User: How can a nanobody grip a site that combines small hydrophobic side chains on helices, a loop with exposed backbone, and a charged edge? The target is a death-on-curing family toxin from a Lacticaseibacillus type II toxin-antitoxin system.

Target sequence: MKYLSAASIIAINVRIQQRFGTTPSIRDAEALDYIVKSASQEVFGRVLYPEIEQLATFYLIKVTKKHVFNDANKRTALQSAVMFLDRNEYELKVDHQIRVAKQVVRIAQINGEPDSLRRETEMLVRESIIKL

Starting nanobody: EVQLVESGGGLVQAGGSLRLSCVASGITLSGRVLAWYRQPPGNERDWVATIDPKGTNYADSVKGRFTVSRDNAKNTLYLQMNSLEPEDTATYYCWDAQKDIWGQGTLVTVSS

In silico complex, binder last:
Amino acid sequence: MKYLSAASIIAINVRIQQRFGTTPSIRDAEALDYIVKSASQEVFGRVLYPEIEQLATFYLIKVTKKHVFNDANKRTALQSAVMFLDRNEYELKVDHQIRVAKQVVRIAQINGEPDSLRRETEMLVRESIIKL
Amino acid sequence: EVQLVESGGGLVQAGGSLRLSCVASGITLSGRVLAWYRQPPGNERDWVATIDPKGTNYADSVKGRFTVSRDNAKNTLYLQMNSLEPEDTATYYCWDAQKDIWGQGTLVTVSS
């Protein structure tokens, strides 16, 4: 499993902001540090997110909801998940890209991180990816 | 050609101070997202500090001891490191987010 670094997530946000002519800035770097360290976290000798769709969902939810950046958190979350999948030899099916983007909007609109949201998102990701 | 070159590393006793420099060529540091990372011996690269147009951010392990700054006239990024601990021993790297480029690193060794 190839995990994302804080640097790669920041670089994604910076490139999105520059594409739109806005000023990139980090709101909560501690939250980002927590996200990247938690991705590979183990409990009782087992990783918390052993499956590809589980870890992609972790990035989608956490980057969207933890407000790491002052702007473009949803777009950063989506592009981070795409980068993560690509690094692990998966890709998002072309006809699912809009569905996953809509799920990120839904993640942002729901209070908290209920288990139903996580399971819903994992199911969508599992349906939406293809192994290369 | 864009290049970042770190300097100022060395051996220091615990409780001591060092200032690291990162001189840039081929890019202007003003207005950029820049960071310091460190790689302890045998470990992965860890985030230390970030500076952007709106402010600075620090890892919990260095808050209150380290200060990141930039001097636009010298096109140089700095890391002031105070109250150094043996756990701070690492190779320190500067990084530019826009180009996604790293310097070659400067070694800091903190003895007990």

Expert: It has to combine nonpolar packing with well-placed hydrogen bonds. All structures and outcomes here are computed predictions, with no experimental check. Numbering runs sequentially along each chain, without an antibody scheme.

Initially, binder V33, Y37, W95 and A97 cover the helical patch of target A7, I10, A11 and V14. The binder's CDR2 loop lies along target T23 to I26, while its framework meets target A29, E30 and D33. Each variant is compared with the template, the best design so far.

User: Is G55N in the binder likely to harm binding?

Expert: No, it is predicted to help greatly, and it enters the template. Binder G55 has no stable contact, whereas N55 hydrogen-bonds to target S25 and the backbone of I26. Binder D52 also gains a bond to target S25. The amide probably helps secure CDR2 against the target loop.

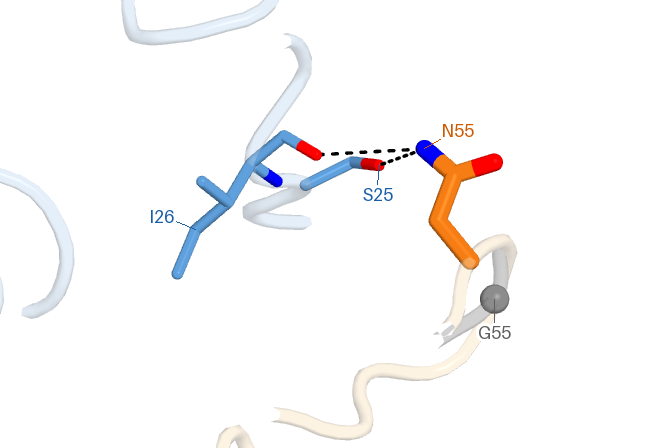
G55N is shown with the old residue in gray, the new side chain in orange, and target S25 and I26 in blue. In every panel, a dashed line is a polar contact in that particular model; a bond that most other predictions lack is treated as absent in the text.

User: Does D52S leave affinity intact?

Expert: No, predicted affinity drops, so D52 stays. Serine keeps the hydrogen bond to target S25 but loses the one to the I26 backbone, as does binder N57. It may be too short to support this network.

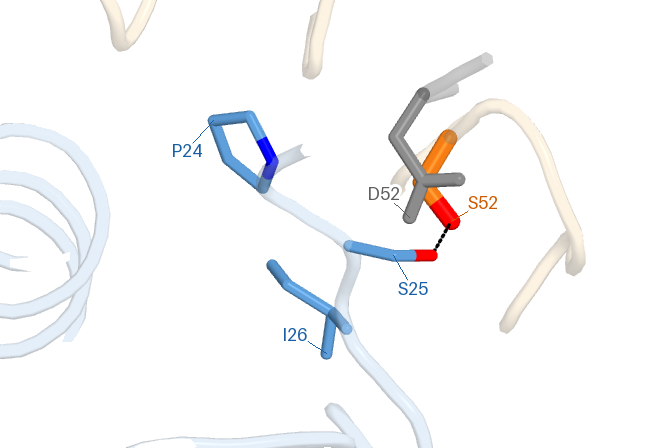
D52S is shown beside target P24, S25 and I26.

User: Quick question: do V33R and Q98R improve binding?

Expert: No, predicted binding is far worse, and the template stands. Binder V33 in CDR1 rests against target V14 and P24, while binder Q98 in CDR3 hydrogen-bonds to target Q18. The variant cannot be placed reliably, so contacts cannot show which arginine is responsible.

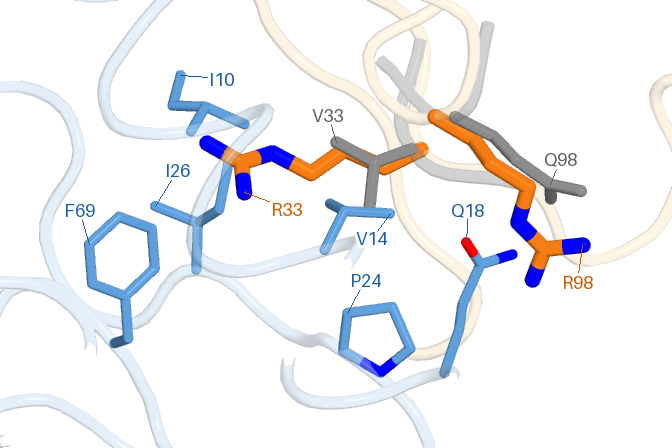
V33R and Q98R are overlaid on the template's pose near target V14, Q18 and P24.

User: Does Q98H gain or lose affinity against the template?

Expert: It gains predicted affinity and is carried forward. Like glutamine, histidine hydrogen-bonds to target Q18, but it also leans on target V14. A flat ring with polar nitrogens plausibly suits this boundary between polar and nonpolar surface.

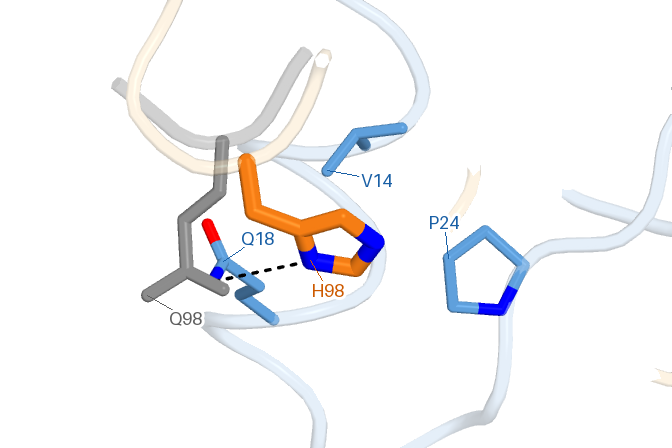
Q98H is shown with target V14, Q18 and P24.

User: Are T50Y and K54G together likely to be harmful?

Expert: No, the pair is predicted to be beneficial, and both join the template. Binder T50 touches only target I26, while Y50 spans I10, I26 and A29. Binder G54 gives up the lysine's contact with target S25.

Elsewhere, target E30 trades a salt bridge with binder K63 for a backbone hydrogen bond with binder D60, and binder Y37 loses its bond to target A7. The ring's wider hydrophobic coverage may outweigh the losses, though neither replacement is tested alone.

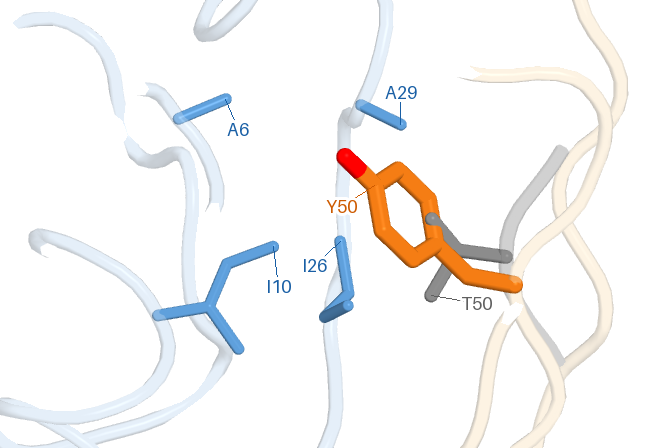
T50Y is shown among target A6, I10, I26 and A29.

User: Does V33R alone preserve affinity?

Expert: No, computed affinity falls sharply, and V33 stays. Valine sits against target V14 and P24, whereas arginine yields no dependable binding geometry. A long, charged side chain probably fits this nonpolar spot poorly. That could suffice to explain the double-arginine result, leaving the effect of Q98R unknown.

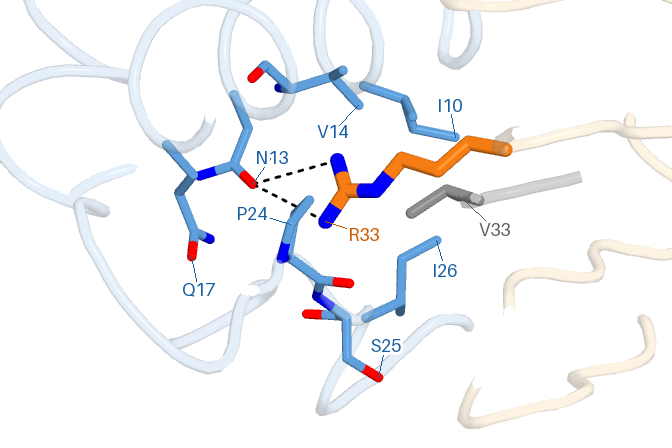
V33R is shown near target I10, V14, P24 and I26.

User: Does S30D make the nanobody bind better?

Expert: No, predicted binding stays about the same, and the template keeps S30. Neither side chain at this CDR1 position holds a contact with the target, so the new charge apparently has no partner.

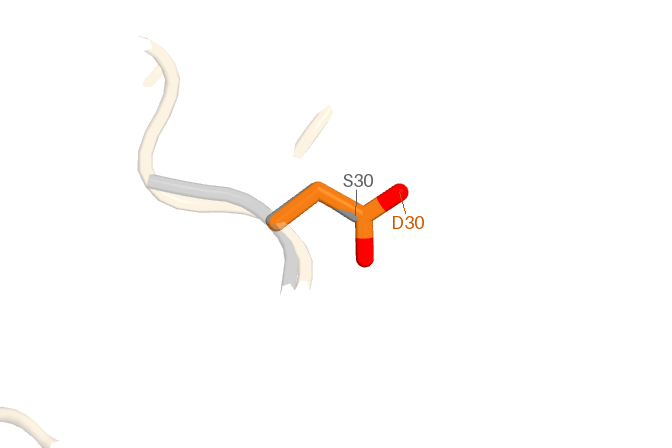
S30D is shown with no target residue close enough to draw.

User: Explain whether combining D52N, P53R and W95F gains or loses affinity.

Expert: It loses a great deal of predicted affinity and is set aside. In the template, binder D52 bonds to target S25 and I26, binder P53 touches target T23, and binder W95 covers target A7 and I10. Both the loop and helix contacts are thus at stake, but without a trustworthy pose or separate variants, the loss cannot be apportioned.

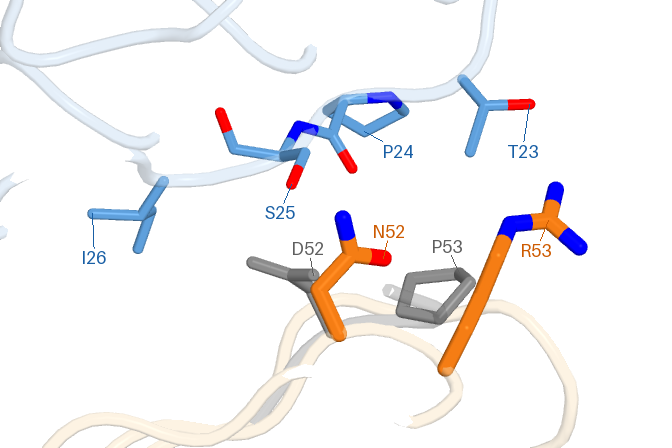
D52N and P53R are superimposed on the template's pose beside target T23 to I26.

User: Are Y50H and D52Q likely to hurt binding?

Expert: Yes, they are predicted to be harmful, and neither is kept. Binder H50 still meets target I10 and I26 but loses A29. Binder Q52 keeps the hydrogen bond to the target I26 backbone but loses that to S25.

Binder V33 and P53 also lose their packing, although binder Y37, K63 and H98 gain contacts. The smaller ring and longer amide may together shift how the nanobody sits.

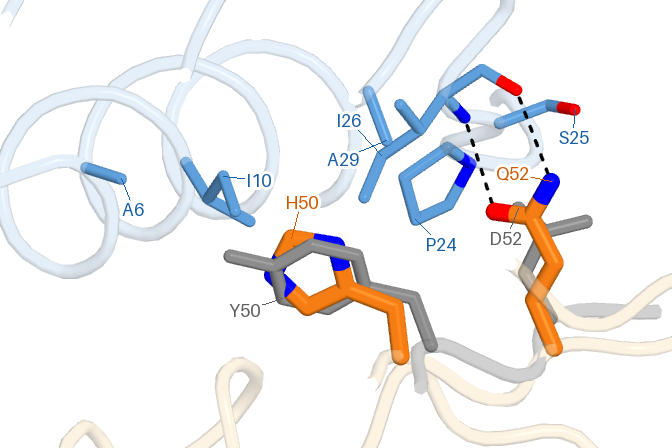
Y50H and D52Q are shown with target I10, S25, I26 and A29.

User: Does affinity hold up with N55D, Y58W and A97I?

Expert: No, modelled affinity drops steeply, so the template is unchanged. Beforehand, binder N55 bonds to the target I26 backbone, binder Y58 grazes target E30, and binder A97 brushes target I10, A11 and V14. The variant's placement is uncertain. Losing the amide's hydrogen-bond donor or crowding the helix could matter, but neither cause is isolated.

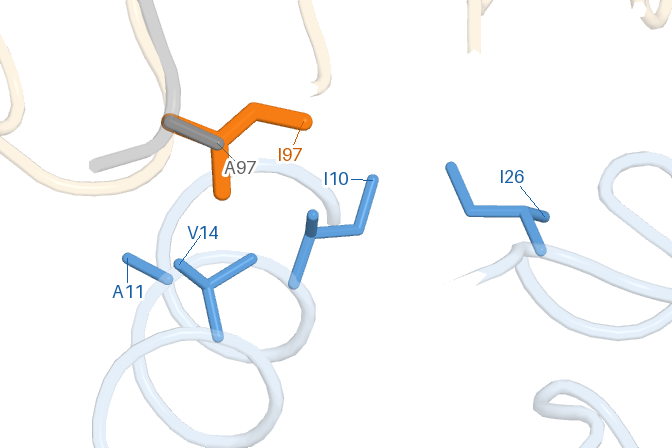
A97I is overlaid on the template's pose near target I10, A11, V14 and I26.

User: Quick question: does L29I strengthen binding?

Expert: No, binding is expected to stay about the same, and this variant is not adopted. Neither leucine nor isoleucine makes lasting contact with the target. Binder D52 loses its hydrogen bond to target S25, which suggests that this particular bond is dispensable.

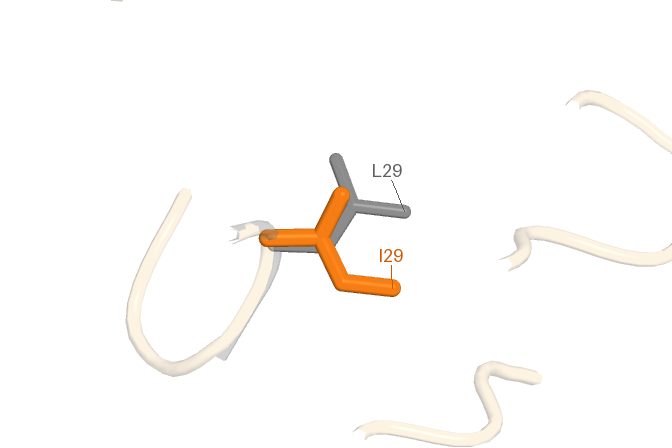
L29I is shown with no target residue within drawing range.

User: Does the variant with V33F and N57S gain or lose affinity?

Expert: It loses heavily in the prediction, and both replacements are dropped. Binder F33 keeps target V14 and reaches I10, S25 and I26, but leaves P24. Binder S57 only skims target I26 and A29, where N57 hydrogen-bonds to their backbone.

Among other shifts, the salt bridge from binder D46 to target K37 disappears, while that from binder K63 to target E30 returns. The bulky ring, the lost backbone bonds or both may be responsible; touching more residues does not ensure a better fit.

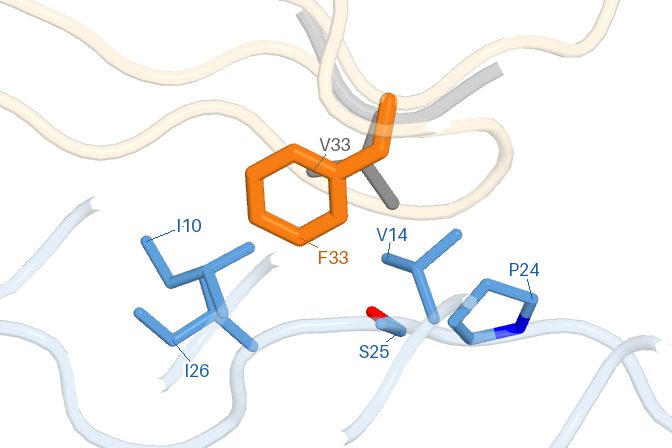
V33F is shown among target I10, V14, P24, S25 and I26.

User: Is combining L29I, G54K and Y58I likely to be harmful?

Expert: No, it is predicted to help, and this variant becomes the template. Unlike glycine, the restored binder K54 lies against target T23 and S25. Binder I29 remains out of steady contact, binder I58 grazes target E30 as tyrosine does, and binder D60 gains packing against that glutamate.

Lysine is a plausible contributor, since L29I alone is neutral, but its effect cannot be separated from that of Y58I.

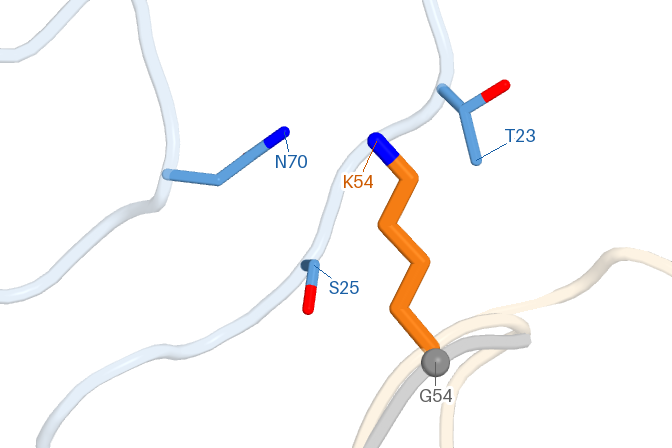
G54K is shown near target T23, S25 and N70.

User: Does A97L leave affinity intact?

Expert: No, predicted affinity is far lower, and A97 stays. Alanine lightly touches target I10, A11 and V14. Leucine presses on I10, while binder W95 loses that same target residue and binder V33 and H98 lose target V14. The larger side chain seems to act as a wedge, holding its neighbors off the helix.

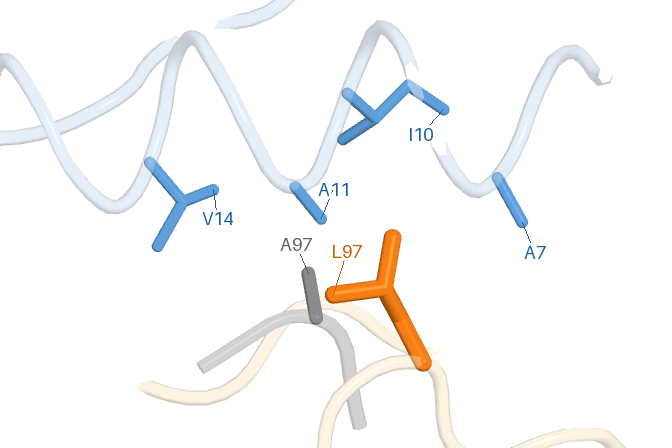
A97L is shown beside target A7, I10, A11 and V14.

User: Do Y50W and P53F make the nanobody bind better?

Expert: No, computed binding is much worse, and the template stands. Binder W50 retains the tyrosine's partners and adds target L32, while binder F53 keeps target T23 and adds S25. However, binder K54 loses its hold on target T23 and S25, and binder N55 loses its bond to target S25. The added bulk may disturb the fit of CDR2, though either ring could be the cause.

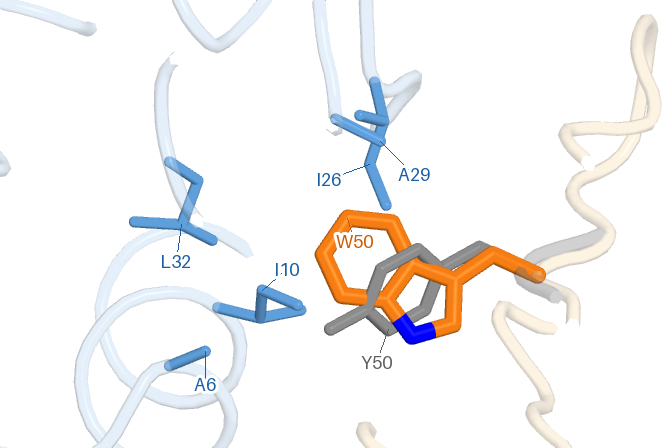
Y50W is shown among target A6, I10, I26, A29 and L32.

User: Which design is best overall, and what does this target want?

Expert: The current template is best, with far better predicted binding than the start and a confidently modelled interface. It carries L29I, T50Y, G55N, Y58I and Q98H.

Final sequence: EVQLVESGGGLVQAGGSLRLSCVASGITISGRVLAWYRQPPGNERDWVAYIDPKNTNIADSVKGRFTVSRDNAKNTLYLQMNSLEPEDTATYYCWDAHKDIWGQGTLVTVSS

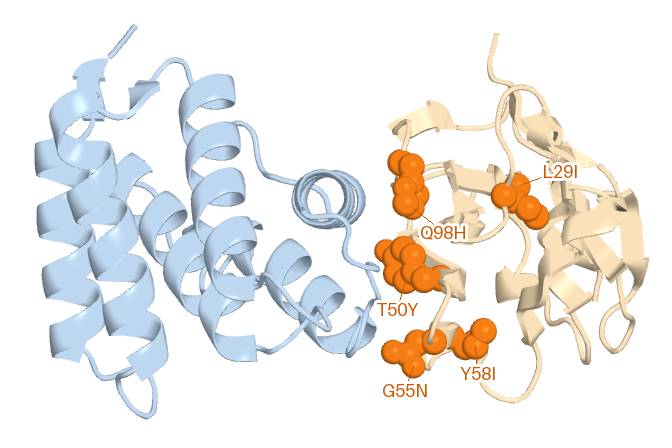
The final complex is shown with the target in pale blue, the binder in pale orange, and side chains that differ from the start as orange spheres.

The predictions favor a polar CDR2, with binder D52, N55 and N57 hydrogen-bonding to the backbone around target I26, and binder P53 and K54 resting on the adjoining loop. They favor binder Y50 across target I10, I26 and A29, and binder H98 between target V14 and Q18. Binder W95 covers target A7 and I10, while binder D46, W47 and D60 meet the charged edge, although none of these four is tested alone.

Against the hydrophobic helix, the predictions favor compact, nonpolar side chains at binder V33 and A97, and disfavor arginine at 33 and leucine at 97. They also argue against shortening binder D52 to serine and, from combined replacements only, against bulkier rings at binder 33, 50 and 53 or a shorter side chain at 57.